Researcher: The site is a mostly helical surface where leucine, isoleucine, methionine and aromatic side chains lie beside a few polar groups. How does a binder cover the nonpolar parts without stranding the polar ones? The target is predicted aconitase subunit 2 from Desulfoluna, possibly just one domain of it, and the binder is a 66-residue minibinder.

Target sequence: MNIKGHTIKDGCVEGEALVLTMPFSFLGDFDLTTGRINDLHDQAGASISGKILVFPSGRGSTTGALIGFYACLFKTGPLGMIVREAEPVIAITAVMNNIPMMDRLDIDPLAVIRTGDWVRLDASNRVVAVEKKMALREAG

Starting binder: SYRETARRLVKYERGLSDYFRKHGEFDDSPEAQYLKKEFLKAMEEMVESPLTPEEIENLIEEVDAQ

Co-folded model of the target and the binder:
């Protein structure tokens, strides 16, 4: 499944999707040193490290952008990000830390991508390719 | 000073945020390039400082509350 969208930060990465149903902030929603989602968020305890992170929107402040920078230095941050529509701080974070990112996909990413799907985020060519995990289809 | 660096981080983040709210992206316009350049410069200065990430976070929160 290939979905077109808008590029916030160019680049091409691929990996396992981690889908969050709540807004995400690097400041308040994960542990900088472990890369794990905090207990008060959905997917609590899951690691964003090395994932294609999919979520509805960012929430942030100047501190959120800084924590995103340290996440990259500690290698606990995501490979890439896909959102419905980026808010400014998460977009700043992606651009300044060279994290490939897209928003405003032609199909709502939270409707079609599930945690565990393999995702190729080709922000340079404005396309997201999704390979569905077989477990969702019930092998029969 | 690192307090002044933190003030610049807040200032240029707000500038970038206003730009993004208006345009929906960060393009190659002179304004966007200026804001990105100044924000990155302040960020690099802060990261190269002797401050720990926690000290930097506290400093940014302090100046952001002004």

Modeller: All structures and effects here are computed, and none is measured. At the start, binder helix 1 runs from target Thr62 to Pro88 and Ile92. Helix 2 covers target Leu66, Phe69, Ile92 and Met96, while helix 3 meets target Thr62, Thr63, Leu66 and Tyr70. Each round is compared with the parent, the best design so far, and every change is in the binder.

Researcher: What happens with Leu16 to Phe in helix 1, together with Met43 to Val in helix 2?

Modeller: The predicted effect is strongly negative. Leu16 rests on target Ile92, and Phe extends that contact to Ala91 and Val95. Val43 still meets target Leu66 and Phe69, as Met does, but binder Lys36 leaves target Met96. The shorter, branched valine may fill its space less well, though either change could contribute. The parent stays.

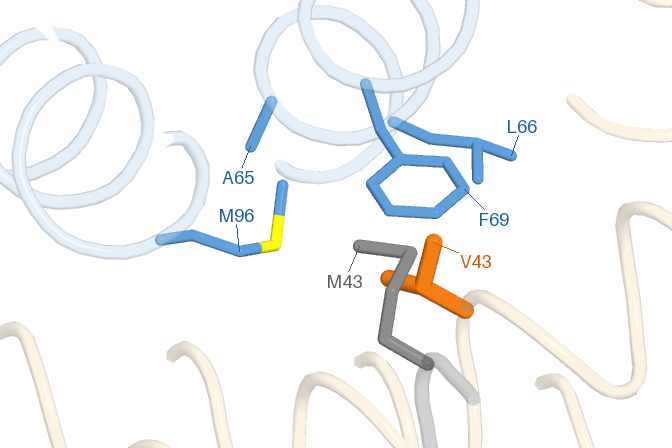
Met43 to Val, with the old side chain in gray, the new one in orange, and target Ala65, Leu66, Phe69 and Met96 in blue. Only one of the repeated predictions is pictured each time, with dashes for its possible hydrogen bonds; a bond that most other predictions lack is treated as absent in the text.

Researcher: And Leu16 to Phe alone?

Modeller: It is predicted to weaken binding, though less than the pair does, which suggests Val43 adds a cost. The ring keeps target Ile92 and reaches Met96. However, binder Phe20 loses target Glu87, and binder Lys36 approaches target Lys9, as in the previous round. The extra bulk may shift the fit and bring like charges together.

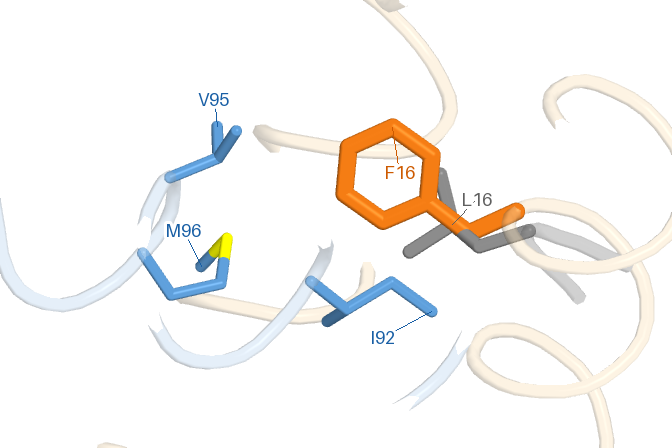
Leu16 to Phe beside target Ile92, Val95 and Met96.

Researcher: What about Lys36 to Thr with Phe39 to Ile, both in helix 2?

Modeller: The modelled interaction gets weaker. Position 36 keeps target Met96, but where Phe39 spans target Ile92 and Met96, Ile reaches only Met96. Binder Glu13 also loses its hydrogen bond to target Thr62. New packing elsewhere apparently fails to compensate, though the two changes cannot be judged separately.

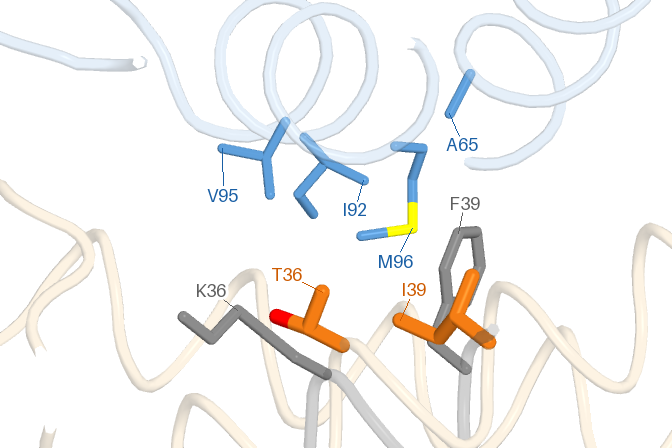
Lys36 to Thr and Phe39 to Ile, with target Ala65, Ile92, Val95 and Met96.

Researcher: In helix 3, how do Pro53 to Phe and Glu57 to Thr fare?

Modeller: Together they are predicted to be neutral. Pro53 touches target Tyr70, and Phe adds Leu32 and Ile67. Glu57 lies against target Thr63, which the shorter Thr only grazes. A gain and a loss may cancel, and neither change is kept.

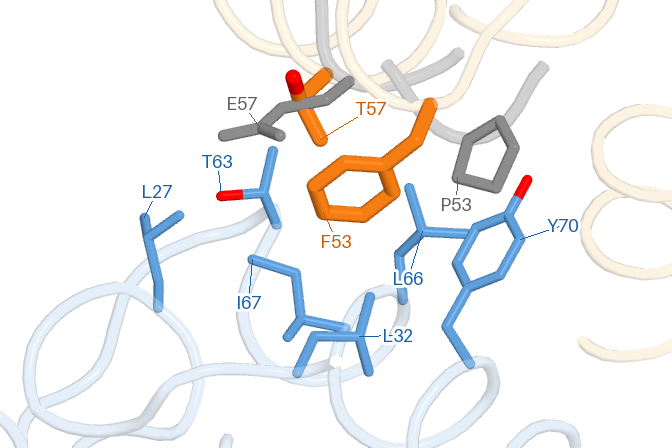
Pro53 to Phe and Glu57 to Thr near target Leu32, Thr63, Ile67 and Tyr70.

Researcher: What does Pro53 to Leu do?

Modeller: It is predicted to strengthen binding, and this design becomes the parent. Leucine retains proline's contact with target Tyr70 and also reaches Ile67. It probably buries more of this nonpolar patch. Phe reaches the patch too, but its accompanying change prevents a direct comparison.

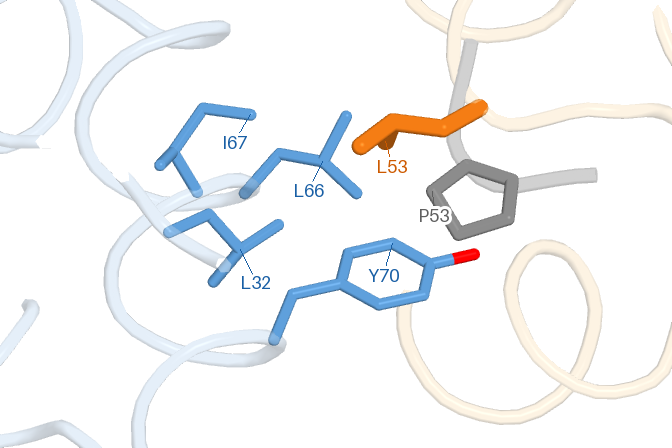
Pro53 to Leu with target Leu32, Leu66, Ile67 and Tyr70.

Researcher: How about Glu13 to Arg in helix 1?

Modeller: The predicted effect is negative. Like glutamate, arginine lies against target Thr62 and hydrogen-bonds to it. It adds target Ile92, and binder Asp64 gains a hydrogen bond to target Thr62. These contacts do not explain the decline; greater length or reversed charge might.

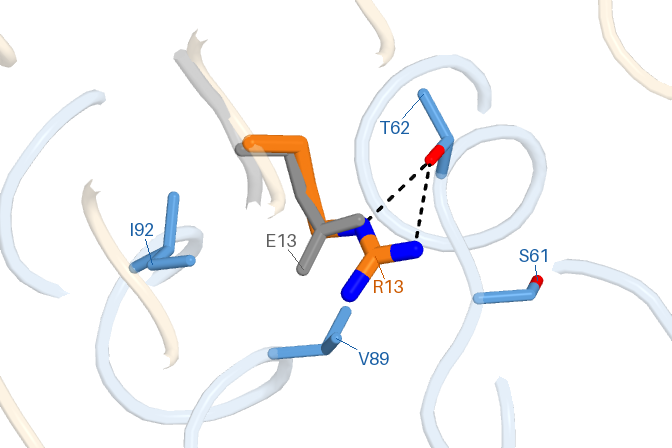
Glu13 to Arg among target Ser61, Thr62, Val89 and Ile92.

Researcher: And Glu13 to Trp?

Modeller: That is predicted to diminish binding greatly. Glutamate has a defined hydrogen bond to target Thr62, whereas the tryptophan variant cannot be placed reliably, so its contacts are unknown. The large ring may simply not fit. Glu13 stays.

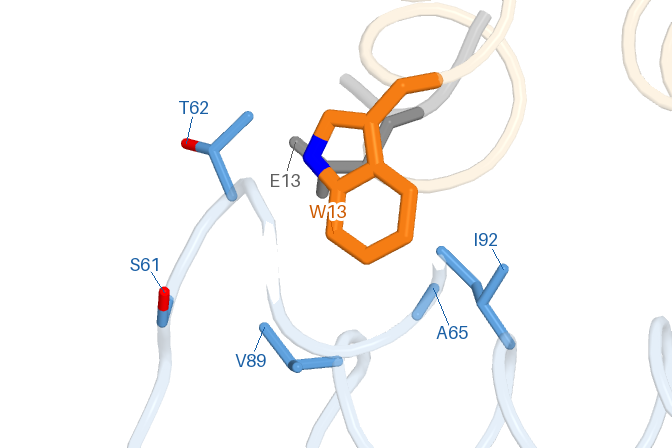
Glu13 to Trp with target Thr62, Ala65, Val89 and Ile92.

Researcher: What comes of Glu61 to Gln in helix 3?

Modeller: The modelled interaction is essentially unchanged. Both side chains only brush target Thr63, so the charge probably matters little at this edge. The parent is retained.

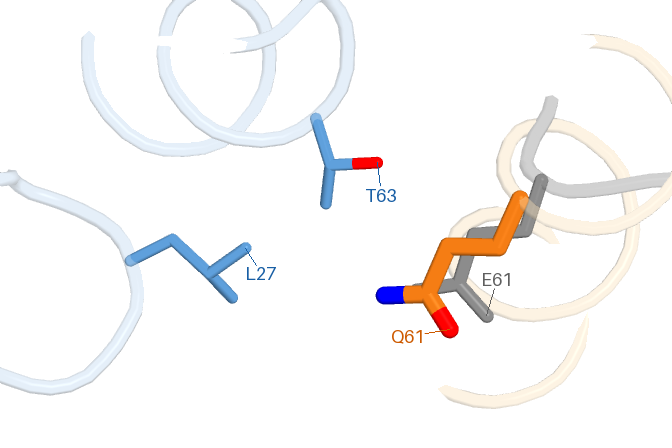
Glu61 to Gln near target Leu27 and Thr63.

Researcher: What about Leu9 to Tyr in helix 1?

Modeller: It is predicted to boost binding and is carried forward. Leucine hardly reaches target Thr62. Tyrosine sits against target Thr62 and Leu66 and hydrogen-bonds to their backbone, so a ring tipped with a hydroxyl seems to suit this mixed surface.

The neighbours adjust too. Binder Glu13 loses its hydrogen bond to target Thr62 while binder Asp64 gains one. Binder Glu13 and Phe39 pick up target Ile92 and Ala65, respectively, and binder Val10 and Glu57 release target Thr62 and Thr63.

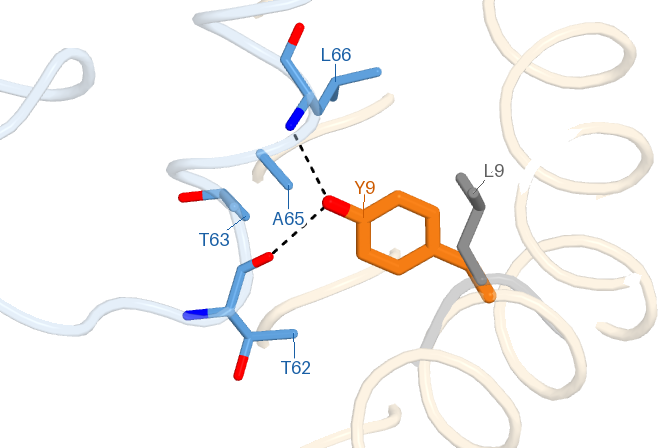
Leu9 to Tyr beside target Thr62, Thr63, Ala65 and Leu66.

Researcher: What follows from Tyr9 to Gln, with Ile60 to Tyr in helix 3?

Modeller: The modelled interaction gets much weaker. Gln9 only skims target Thr62, without the ring's packing or backbone hydrogen bonds, while position 60 keeps target Thr63. Binder Asp64 also loses its bond to target Thr62, and binder Ile56 leaves target Leu66. Removing Tyr9 is a plausible cause, but Tyr60 may share the blame.

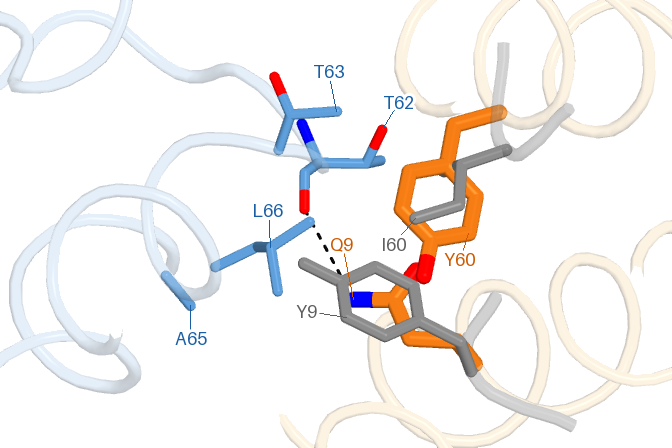
Tyr9 to Gln and Ile60 to Tyr, with target Thr62, Thr63, Ala65 and Leu66.

Researcher: And Tyr9 to Ser by itself?

Modeller: It is predicted to be highly deleterious. Serine makes no lasting contact with the target. It has a hydroxyl, but presumably lacks both the reach to deliver it to the backbone of target Thr62 and Leu66 and the surface to cover them. Tyr9 stays.

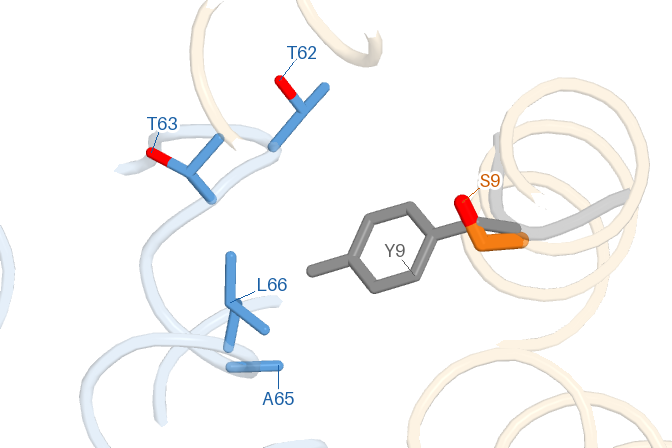
Tyr9 to Ser near target Thr62, Thr63, Ala65 and Leu66.

Researcher: In the loop after helix 1, what do Glu25 to Thr and Phe26 to Leu do?

Modeller: Their predicted effect is neutral, so the parent stands. Thr25 gives up glutamate's hydrogen bond to target His6. Leu26 keeps target Ile92 and Val95 but loses Ala91. The backbone bond from binder Gly24 to target Arg104 also goes, as does the contact of binder Ile56 with target Leu66. The loop's hydrogen bonds may be worth little, perhaps because water can replace them.

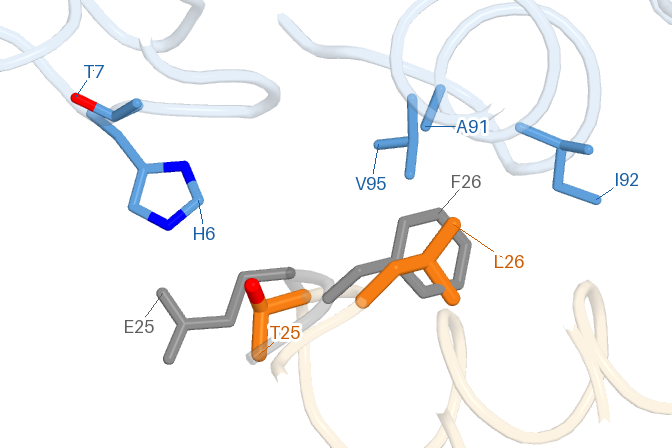
Glu25 to Thr and Phe26 to Leu, with target His6, Ala91, Ile92 and Val95.

Researcher: What if Phe26 to Leu comes with Glu57 to Ile in helix 3?

Modeller: This pair is predicted to be beneficial, and both changes enter the parent. Leu26 again holds target Ile92 and Val95 without Ala91, and binder Gly24 again loses its bond. Glu57 by now lies against target Ile67; isoleucine keeps that contact and adds target Leu27. Replacing a charge with hydrocarbon beside those nonpolar residues is a likely explanation, although Ile57 is not tested alone.

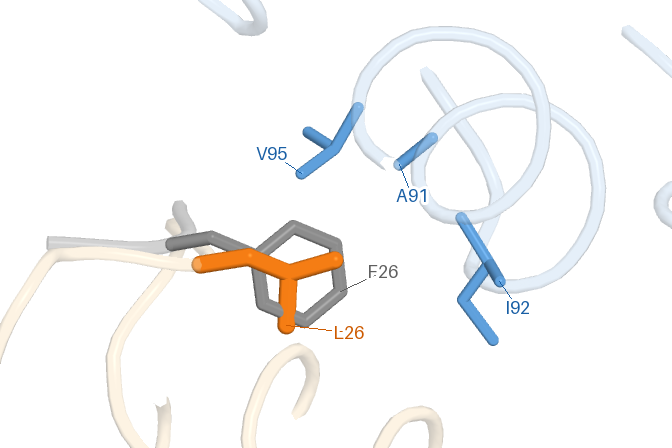
Phe26 to Leu beside target Ala91, Ile92 and Val95.

Researcher: How does Glu61 to Asp compare?

Modeller: Predicted binding stays about the same, and the change is not kept. Glutamate grazes target Leu27 and Thr63, and aspartate only Thr63. As with glutamine, the position seems too peripheral to matter much.

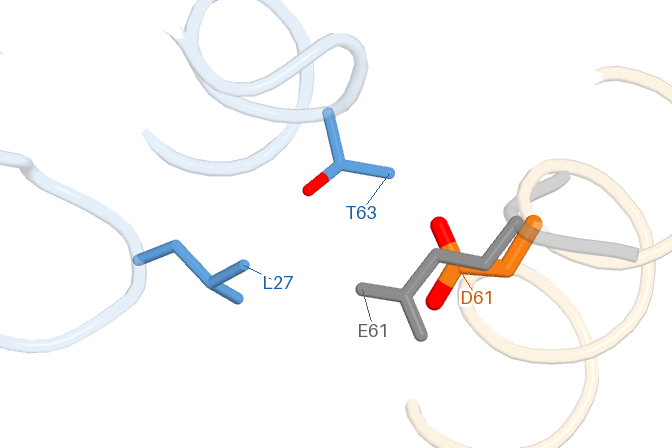
Glu61 to Asp near target Leu27 and Thr63.

Researcher: What about Glu13 to Phe, plus Asp64 to His in helix 3?

Modeller: They are predicted to weaken binding sharply. Phe13 keeps target Thr62 and Ile92 and adds Val89. His64 still touches target Thr62 but lacks aspartate's hydrogen bond. That loss, the bulk at position 13 or the removal of both negative charges could be responsible.

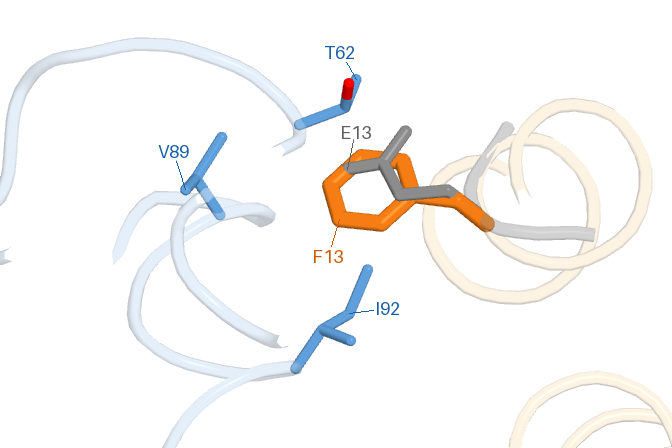
Glu13 to Phe with target Thr62, Val89 and Ile92.

Researcher: And Leu40 to Lys with Val47 to Phe, in helix 2?

Modeller: The pair is predicted to be neutral and is left behind. Lys40 largely gives up leucine's contact with target Met96, while Phe47 keeps target Phe69 and Tyr70 and extends to Leu73. Coverage gained in one place may offset coverage lost in the other.

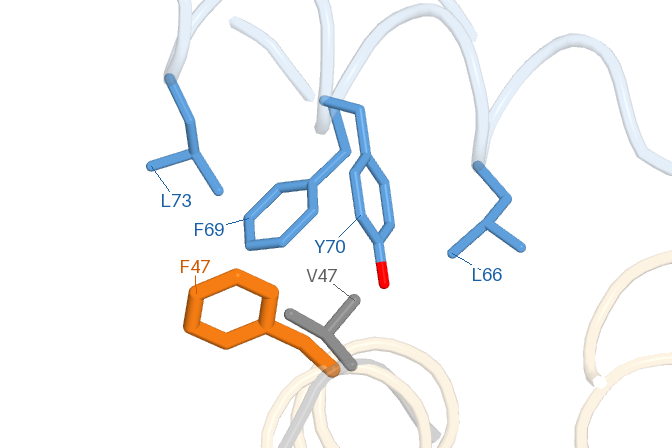
Val47 to Phe among target Leu66, Phe69, Tyr70 and Leu73.

Researcher: What happens with Ser17 to His in helix 1 and Leu26 to Met in the loop?

Modeller: The predicted effect is negative. His17 meets target Pro88 just as serine does. Met26 keeps target Val95 but loses Ile92, which binder Glu13 also leaves. Poorer coverage of target Ile92 may explain the result, though neither change is isolated.

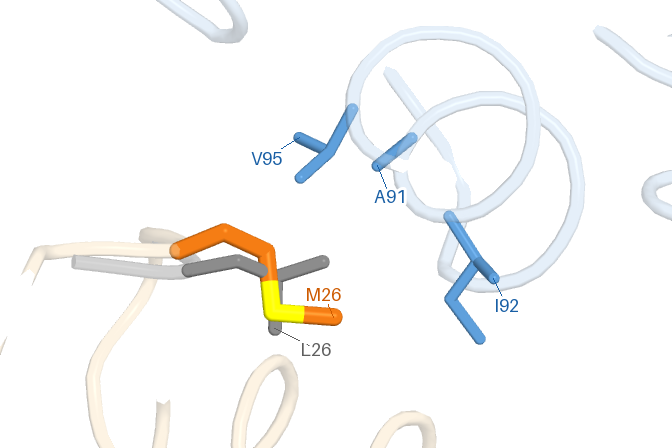
Leu26 to Met beside target Ala91, Ile92 and Val95.

Researcher: What does Ile60 to Met do in helix 3?

Modeller: The modelled interaction holds steady. Either side chain rests on target Thr63, and binder Tyr9 now touches that residue too. The more flexible methionine offers no evident advantage, so Ile60 stays.

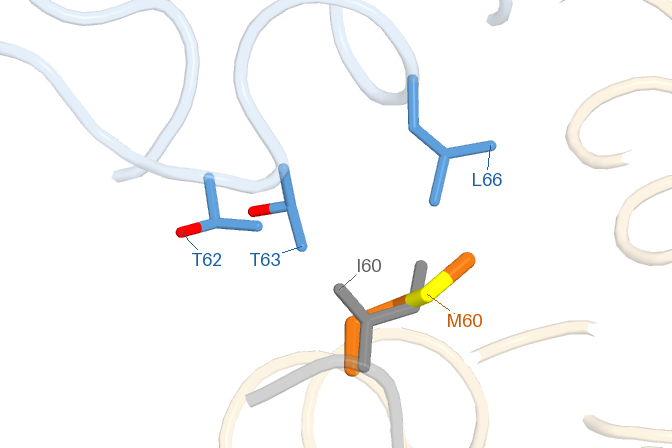
Ile60 to Met with target Thr62, Thr63 and Leu66.

Researcher: Which design ranks highest overall?

Modeller: The one combining Leu9 to Tyr, Phe26 to Leu, Pro53 to Leu and Glu57 to Ile. Its predicted binding is far stronger than that of the start, and its interface is modelled with confidence.

Its sequence is: SYRETARRYVKYERGLSDYFRKHGELDDSPEAQYLKKEFLKAMEEMVESPLTLEEIINLIEEVDAQ

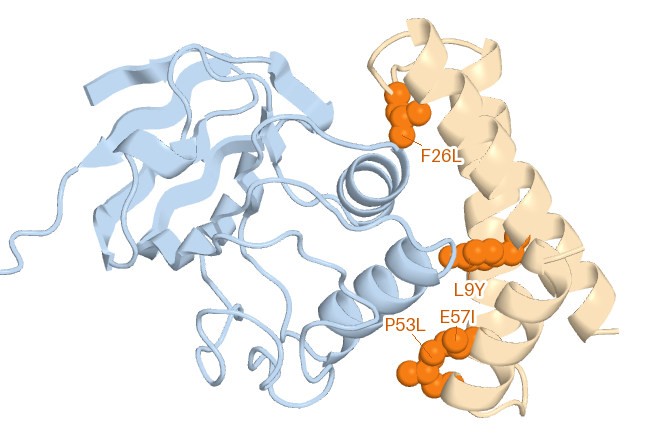
The whole final complex, with the target in pale blue, the binder in pale orange and the side chains that differ from the start as orange spheres.

Researcher: So what does this target want from a binder?

Modeller: The predictions favor broad nonpolar coverage with well-placed polar groups around target Thr62. The clearest preference is for tyrosine at binder position 9, combining ring packing with hydrogen bonds to the target backbone. Nearby, they favor keeping binder Glu13 and Asp64.

On helix 3, they favor Leu53 against target Ile67 and Tyr70, and probably Ile57 against target Leu27 and Ile67. Binder Leu16, Phe39 and either Leu or Phe at 26 cover target Ile92, while binder Met43 covers target Ala65, Leu66 and Phe69. Binder Phe20 packs broadly around target Pro88, though no round tests it. Position 61 tolerates Gln or Asp, and position 60 accepts Met.

The predictions argue against a short polar residue at binder position 9, bulkier residues at 13 and phenylalanine at 16. With less certainty, because the changes come in pairs, they also argue against shrinking binder Phe39 or Met43, giving up the hydrogen bond from binder Asp64, or uncovering target Ile92.